Designing an antibody Fv against 6-carboxy-5,6,7,8-tetrahydropterin synthase

The surface this binder covers on bacterial 6-carboxy-5,6,7,8-tetrahydropterin synthase is made of helices and neighboring loops, with isoleucines set among acidic and basic side chains. All structures and binding effects described here are computed, not measured.

Target sequence: MPIVKLNCIVTFAASHFLTKYKGKCENLHGHNYKLVITIEDTVKENGMAIDFKDIKQIAEDKVLKIVDHRHLNDIIDNPSAENLAVWVWDKLKNDLPLIKLTVFETEDYYCEYEGK

Starting binder: VH: EVQLQQSGPELVQPGASVKISCKTSGYSLAYYEMHWVKQSHGKSLEWIGGINMGTEKASYKQSFKDKATLTVDKSSSTAYMELNSLTSEDSAVYYCATYNFAYWGQGTLVTVSA VL: DILLTQSPAILSVSPGERVSFSCRASQSVKVYLHWFQQRINGSPRLLIEYADQLVSGIPSRFSGSGSGTDFTLTINSVESEDIADYYCQQDYDDPSTFGSGTKLEIK

Structure prediction before any mutation:
Amino acid sequence: MPIVKLNCIVTFAASHFLTKYKGKCENLHGHNYKLVITIEDTVKENGMAIDFKDIKQIAEDKVLKIVDHRHLNDIIDNPSAENLAVWVWDKLKNDLPLIKLTVFETEDYYCEYEGK
Amino acid sequence: EVQLQQSGPELVQPGASVKISCKTSGYSLAYYEMHWVKQSHGKSLEWIGGINMGTEKASYKQSFKDKATLTVDKSSSTAYMELNSLTSEDSAVYYCATYNFAYWGQGTLVTVSA
Amino acid sequence: DILLTQSPAILSVSPGERVSFSCRASQSVKVYLHWFQQRINGSPRLLIEYADQLVSGIPSRFSGSGSGTDFTLTINSVESEDIADYYCQQDYDDPSTFGSGTKLEIK
Repeated sequence: MPIVKLNCIVTFAASHFLTKYKGKCENLHGHNYKLVITIEDTVKENGMAIDFKDIKQIAEDKVLKIVDHRHLNDIIDNPSAENLAVWVWDKLKNDLPLIKLTVFETEDYYCEYEGK
Repeated sequence: EVQLQQSGPELVQPGASVKISCKTSGYSLAYYEMHWVKQSHGKSLEWIGGINMGTEKASYKQSFKDKATLTVDKSSSTAYMELNSLTSEDSAVYYCATYNFAYWGQGTLVTVSA
Repeated sequence: DILLTQSPAILSVSPGERVSFSCRASQSVKVYLHWFQQRINGSPRLLIEYADQLVSGIPSRFSGSGSGTDFTLTINSVESEDIADYYCQQDYDDPSTFGSGTKLEIK
């Protein structure tokens, strides 16, 4: 049975501030985040791996519903791109065969997390 | 539609064990978590534990670690909870729930009596 | 374990009235507070998740608010089918816990 990697891209808008220099906080920032959800699955006897609609629906229900148009500091402690990636992993790992999460804060800056 | 069908009511004697089933249908089944919840008569809901249907890893509330055992049969998409060493305090309705508690089974009444 | 205290234990209202249910957490659960309805002989039904997110298929007369330790479920105009027990639940910290419940009665 072939093994494939499937990628689902979702976006959301959220605000945050970070604690940086020895406990000092940054000002409030807003971002349009892009989240790339990478899973690994086998192609089943019917010729299909997990349905892309199911991946997207899980991401919407488990992640976007919580974070979209929200202040991330109410959801995640010190919500850097790195901590957001870890948080998203924990929200999806029990529902999807995740191998990687990629979180873009901007088109030029992103964090990859592989679960370890 | 997603459905969770639980096994029927159980009448058992103190000291016995019971195994409750929860069969899922209508949902993509690879890696979701199945939760188990106890509701004693006239009381609130109490989380017992959860099991990942894909990895078969279980977690338990501390007070249930020696009482409950959660397992899965992947081929039939069925989760199980075994309760051991039953006492009258174990008499309750037991629910399975999944997808972050969006879907619930109908409940299984367990009655422990002579 | 995080204790969720619901008050009052019983609410008795007339049809069409606005009613609010209170849930207070013993420590902050941020927005990780969810609301369930349970009719007599029924299974719990998820109404609101993450404090204020109305679940698909739930009537718009239901709404939620709060963050941290104090949370409110509101029914804007109570209907007879809303007779039930209402529970809050947190999943911010392990183990997940449920509140003691509030029974809604219709006069």

H: and L: mark the binder's heavy and light chains, and unprefixed residues belong to the target. Numbering is sequential along each chain. Each design is made from the best design so far and compared with it.

Would you keep the H:Leu29→Tyr + H:Glu33→Tyr design or drop it? Prediction: Keep it; modelled binding improves. The starting binder has no reliable placement on the target. Now, in CDR-H1, H:Tyr29 lies against Asp54 and Ile58 and hydrogen-bonds to the Asp95 backbone, while H:Tyr33 rests on Asn94. Broad rings with polar tips plausibly suit this mixed surface. Both mutations carry forward and share the credit.

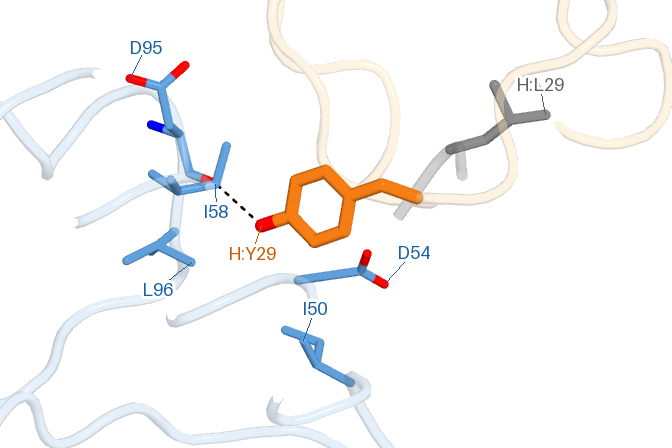
H:Leu29→Tyr near Asp54, Ile58 and Asp95, with the old side chain gray, the new one orange and target residues blue. Only one of the repeated predictions is pictured each time, with dashes for its possible hydrogen bonds; the discussion ignores those that don't recur across predictions.

Good or bad for binding: H:Tyr99→Asp + L:Tyr92→Trp? Prediction: Very bad, and the placement becomes uncertain. H:Tyr99, in CDR-H3, had hydrogen-bonded to Asp61 and leaned on Lys62 and Asp95; L:Tyr92, in CDR-L3, only grazed Ile75 and Asp77. A carboxylate between target aspartates could be repelled, though the tryptophan may also contribute.

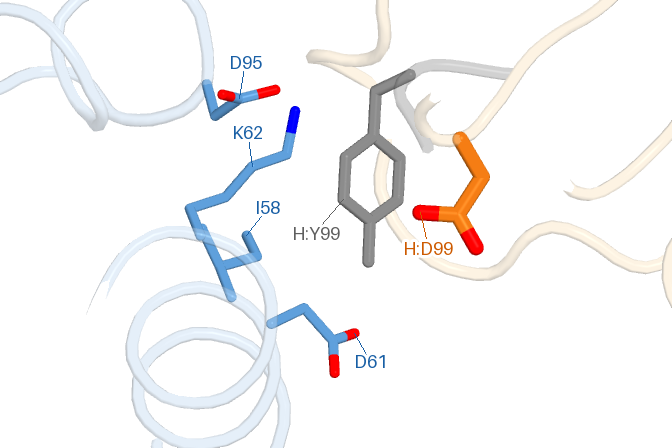
H:Tyr99→Asp with Ile58, Asp61, Lys62 and Asp95.

Does H:Ala30→Arg + H:Tyr32→Arg + H:Asn100→Gly + L:Val31→Ile strengthen binding? Prediction: Yes, and the whole set carries forward. H:Arg32 reaches Asp95 and Pro97, where the tyrosine had no lasting contact. In CDR-L1, L:Ile31 settles against Ile75, whereas valine only brushed Asp74. H:Gly100 newly skims Lys62, and H:30 stays uninvolved. The added packing may outweigh the loss of H:Tyr29's hydrogen bond and H:Tyr31's contacts with Asp41.

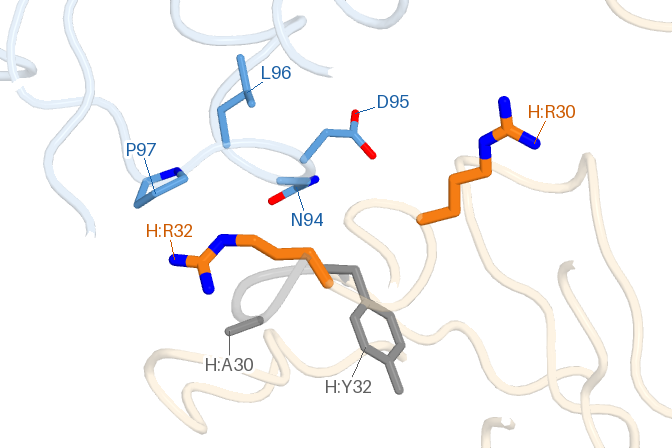
H:Tyr32→Arg and H:Ala30→Arg with Asn94, Asp95, Leu96 and Pro97.

Does H:Tyr99→Lys + L:Tyr50→Lys + L:Gln53→Val + L:Leu54→Ile impair binding? Prediction: Yes, severely, leaving no dependable binding mode. H:Tyr99 had been nested among Ile58, Asp61, Lys62 and Asp95. In CDR-L2, L:Tyr50 covered Ile66, L:Gln53 met Lys65 and L:Leu54 grazed it. Trading flat rings for flexible cations near target lysines is a plausible cause.

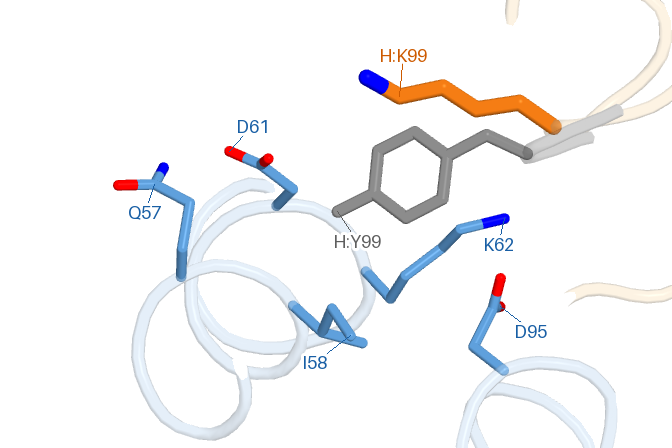
H:Tyr99→Lys with Ile58, Asp61, Lys62 and Asp95.

What's the binding verdict on H:Tyr99→Leu + H:Gly100→Phe + L:Tyr50→Met + L:Leu54→Met? Prediction: Strongly unfavorable, and the model cannot settle on a pose. The same tyrosines go, this time for nonpolar residues. Leucine cannot hydrogen-bond to Asp61, and phenylalanine may crowd Lys62 where glycine just touched it, but no mutation is isolated.

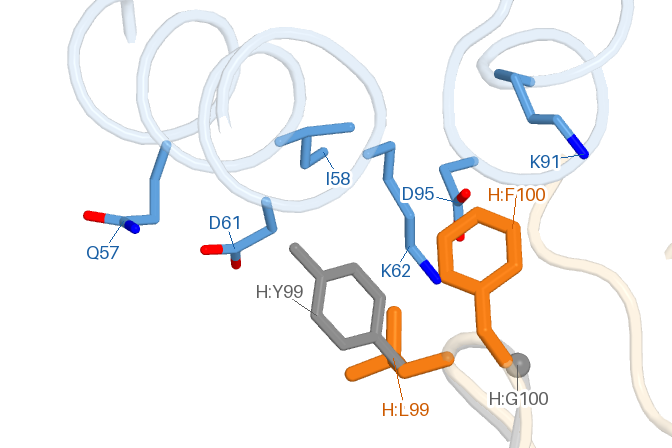
H:Tyr99→Leu and H:Gly100→Phe with Asp61, Lys62, Lys91 and Asp95.

Assume H:Arg32→Trp + H:Tyr33→Phe + L:Gln53→Arg + L:Tyr92→Arg were introduced. Is binding expected to drop? Prediction: Yes, it drops. H:Trp32 exchanges arginine's packing against Asp95 and Pro97 for a backbone hydrogen bond with Asn94, which H:Phe33 still touches. L:Arg92 gains a salt bridge to Asp77. L:Arg53 bonds to the Lys65 backbone but presses against the like-charged Arg70. That repulsion and the lost packing may outweigh the new bonds.

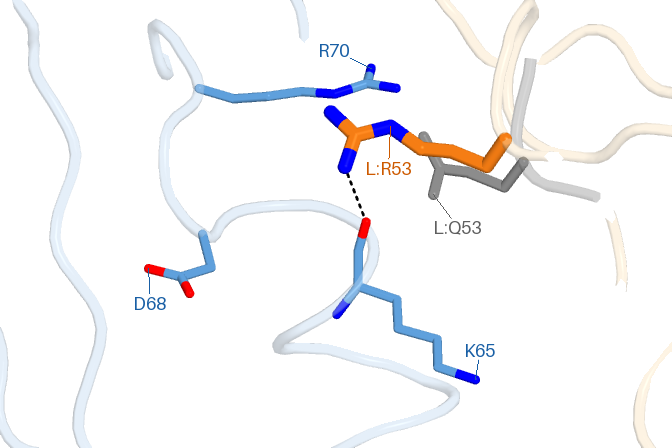
L:Gln53→Arg with Lys65, Asp68 and Arg70.

Would you keep the H:Tyr29→Asp + H:Asn52→Asp + H:Tyr99→Val design or drop it? Prediction: Drop it; computed binding suffers greatly and the pose is no longer trustworthy. Both tyrosines had lain against Ile58, while H:Asn52, in CDR-H2, only brushed Lys93. Smaller side chains probably leave that isoleucine uncovered, and valine gives up the bond to Asp61.

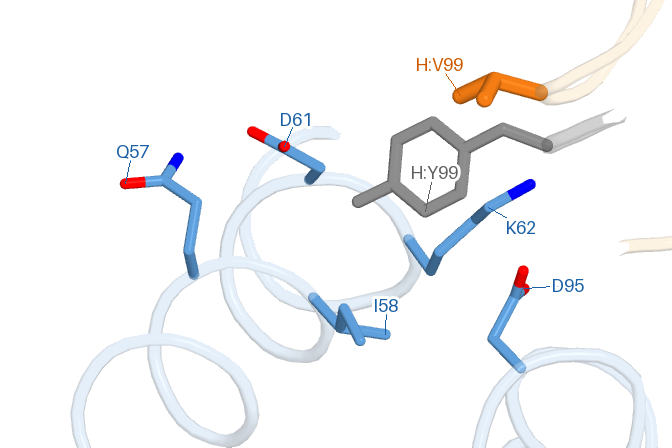
H:Tyr99→Val with Ile58, Asp61, Lys62 and Asp95.

Good or bad for binding: H:Tyr33→Asp? Prediction: Bad. Aspartate still lies against Asn94, so the contacts alone don't explain the loss. It may offer too little surface, or bring unwelcome charge near Asp95.

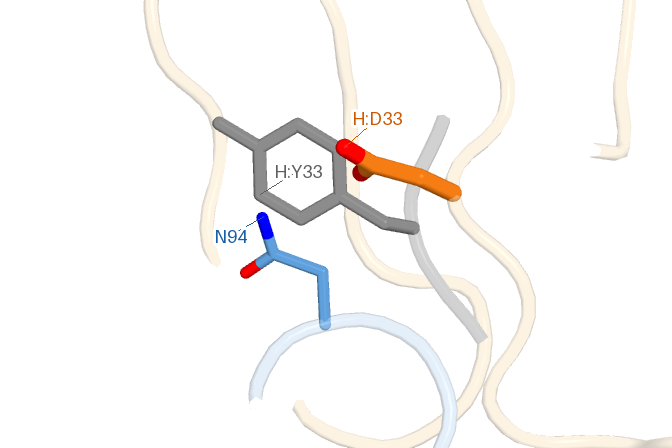
H:Tyr33→Asp beside Asn94.

Does H:Tyr33→Ser strengthen binding? Prediction: No, it gets much weaker, and the binder's position becomes doubtful. Serine keeps a hydroxyl but lacks the ring that rested on Asn94. Since it is neutral and fares worse than aspartate, lost bulk seems a better explanation here than charge.

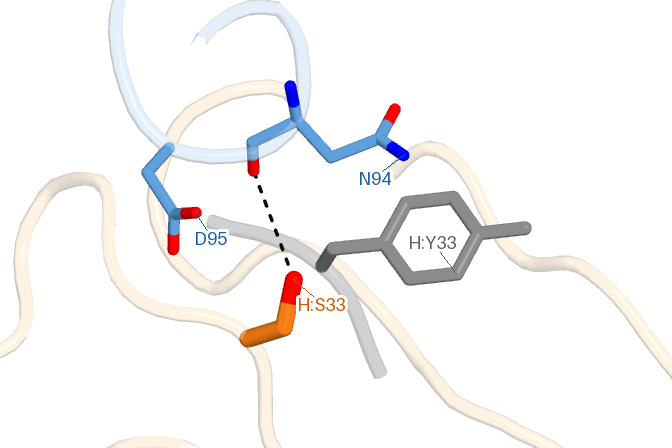
H:Tyr33→Ser with Asn94 and Asp95.

Does H:Tyr29→Arg + H:Tyr33→Asp + L:Asp52→Thr impair binding? Prediction: Yes, heavily. H:Arg29 preserves contact with Ile58, but H:Asp33 no longer holds Asn94, and L:Thr52 loses the aspartate's faint touch on Arg70. The result is poorer than with H:Tyr33→Asp alone, suggesting that one or both of the other mutations add to the cost.

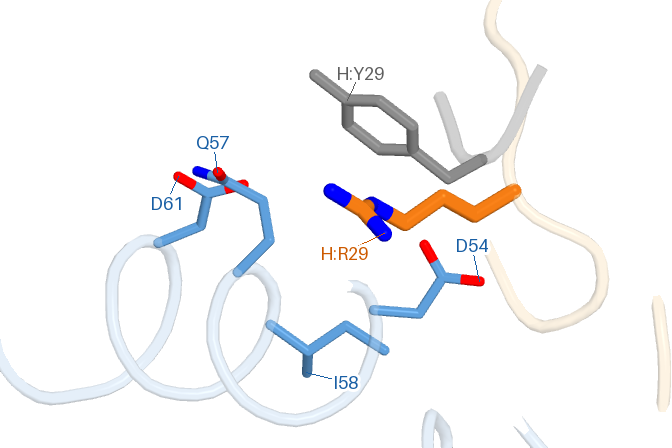
H:Tyr29→Arg with Asp54, Gln57, Ile58 and Asp61.

What's the binding verdict on L:Gln53→Ile? Prediction: Favorable, and the mutation carries forward. Like glutamine, isoleucine lies against Lys65, and across the interface H:Tyr29 gains contact with Gln57. Much of a lysine side chain is hydrocarbon, so a nonpolar partner plausibly fits it better, without bringing charge toward Arg70.

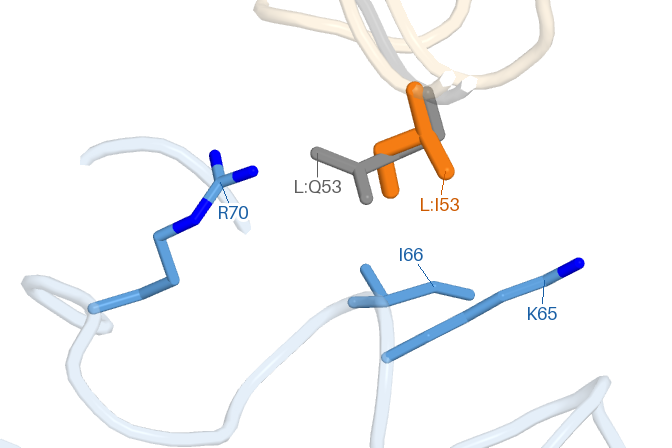
L:Gln53→Ile with Lys65, Ile66 and Arg70.

Assume H:Gly54→Asp + L:Lys30→Leu + L:Tyr32→Asp were introduced. Is binding expected to drop? Prediction: No, it rises, and all three carry forward. L:Leu30 gives up lysine's salt bridge to Asp77 and hydrogen bond to the Asn73 backbone, but covers Ile76 as well as Ile75. L:Asp32 trades tyrosine's contacts with Ile75 and Trp87 for a salt bridge to Lys91. H:54 has no lasting contact before or after. Elsewhere, H:Tyr99 gains a backbone hydrogen bond to Lys62, and L:Tyr92 hydrogen-bonds to Asp77. Matching leucine to isoleucines and acid to base may explain the gain.

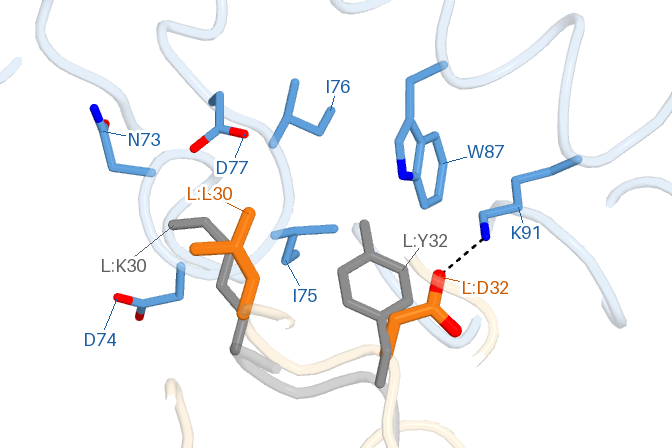
L:Lys30→Leu and L:Tyr32→Asp with Ile75, Ile76, Asp77, Trp87 and Lys91.

Would you keep the L:Ile31→Tyr design or drop it? Prediction: Drop it; modelled binding suffers badly. Tyrosine lies against Asp74 and forms a backbone hydrogen bond with it, but abandons the isoleucine's contact with Ile75. The ring is probably too large for a spot that suits a compact aliphatic side chain.

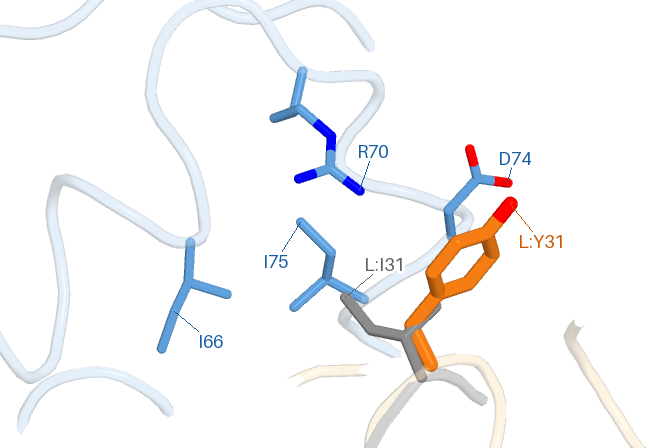
L:Ile31→Tyr with Ile66, Arg70, Asp74 and Ile75.

Good or bad for binding: H:Tyr99→Val + L:Tyr92→His? Prediction: Very bad. Valine only skims Lys62 and Asp95, losing Ile58 and the hydrogen bonds to Asp61 and Lys62. Histidine lets go of Asp77, and H:Tyr29 slips off Gln57. The more extensive loss at H:99 makes it the likelier cause.

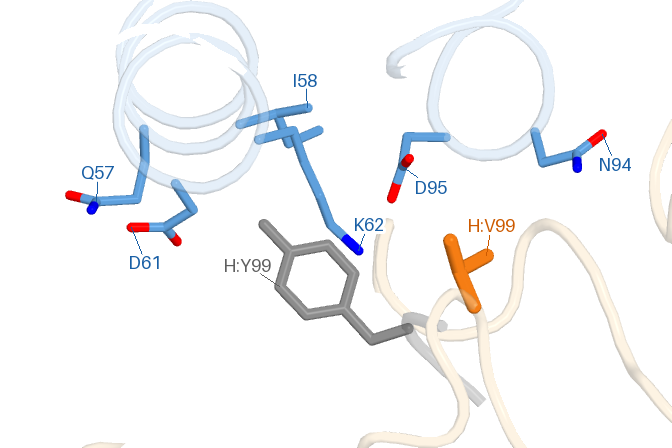
H:Tyr99→Val with Ile58, Asp61, Lys62 and Asp95.

Does H:Tyr33→Glu strengthen binding? Prediction: No, it gets weaker. This restores the starting residue, which touches Asn94 as tyrosine does. The contacts don't reveal the difference, but the result fits a preference for a broad ring and suggests that H:Tyr33 contributed to the first design's gain.

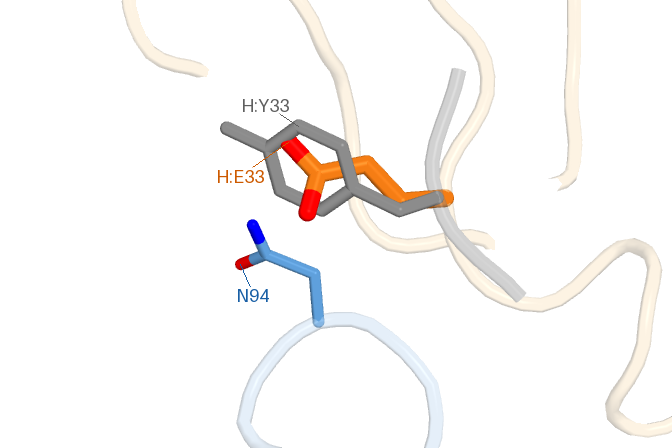
H:Tyr33→Glu beside Asn94.

Does L:Tyr92→Asn impair binding? Prediction: No, it stays about the same, and the best design so far keeps its tyrosine. Asparagine loses the hydrogen bond to Asp77 and finds no steady replacement. That bond therefore seems dispensable, which points further toward H:99 in the designs that changed both positions.

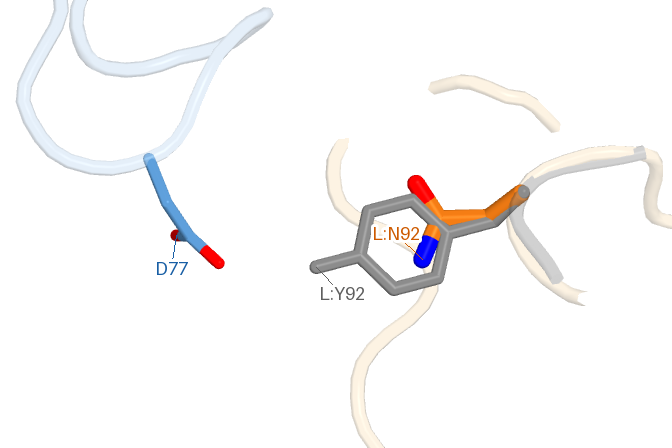
L:Tyr92→Asn beside Asp77.

The best design overall is the one that added H:Gly54→Asp + L:Lys30→Leu + L:Tyr32→Asp. It also carries H:Tyr29, H:Arg30, H:Arg32, H:Tyr33, H:Gly100, L:Ile31 and L:Ile53. It is predicted to bind far better than the start, with a confidently modelled interface.

Final binder: VH: EVQLQQSGPELVQPGASVKISCKTSGYSYRYRYMHWVKQSHGKSLEWIGGINMDTEKASYKQSFKDKATLTVDKSSSTAYMELNSLTSEDSAVYYCATYGFAYWGQGTLVTVSA VL: DILLTQSPAILSVSPGERVSFSCRASQSVLIDLHWFQQRINGSPRLLIEYADILVSGIPSRFSGSGSGTDFTLTINSVESEDIADYYCQQDYDDPSTFGSGTKLEIK

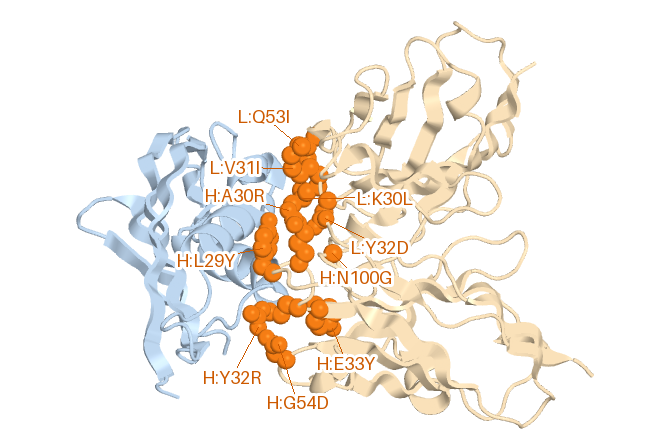
The final complex, with the target pale blue, the binder pale orange and side chains that differ from the start as orange spheres.

On the heavy chain, the predictions favor tyrosine at H:99, lying among Ile58, Lys62 and Asp95 and hydrogen-bonding to Asp61. Every design replacing it fares far worse, although each includes other mutations. They also favor tyrosine at H:33 against Asn94. The best design adds H:Tyr29 across Asp54, Gln57 and Ile58, and the long H:Arg32 along Asp95, Leu96 and Pro97.

On the light chain, they favor aliphatic side chains at L:30 and L:31 over Ile75 and Ile76, and at L:53 against Lys65 and Ile66. Acids complement the target's lysines, L:Asp32 pairing with Lys91 and framework L:Glu49 with Lys65, while L:Tyr50 covers Ile66 and hydrogen-bonds to Lys91. L:92 tolerates asparagine.

The predictions argue against small or acidic residues at H:33, a bulky ring at L:31 and, less certainly, positive charge at L:53 beside Arg70. They also disfavor giving up well-fitted packing merely to gain a hydrogen bond.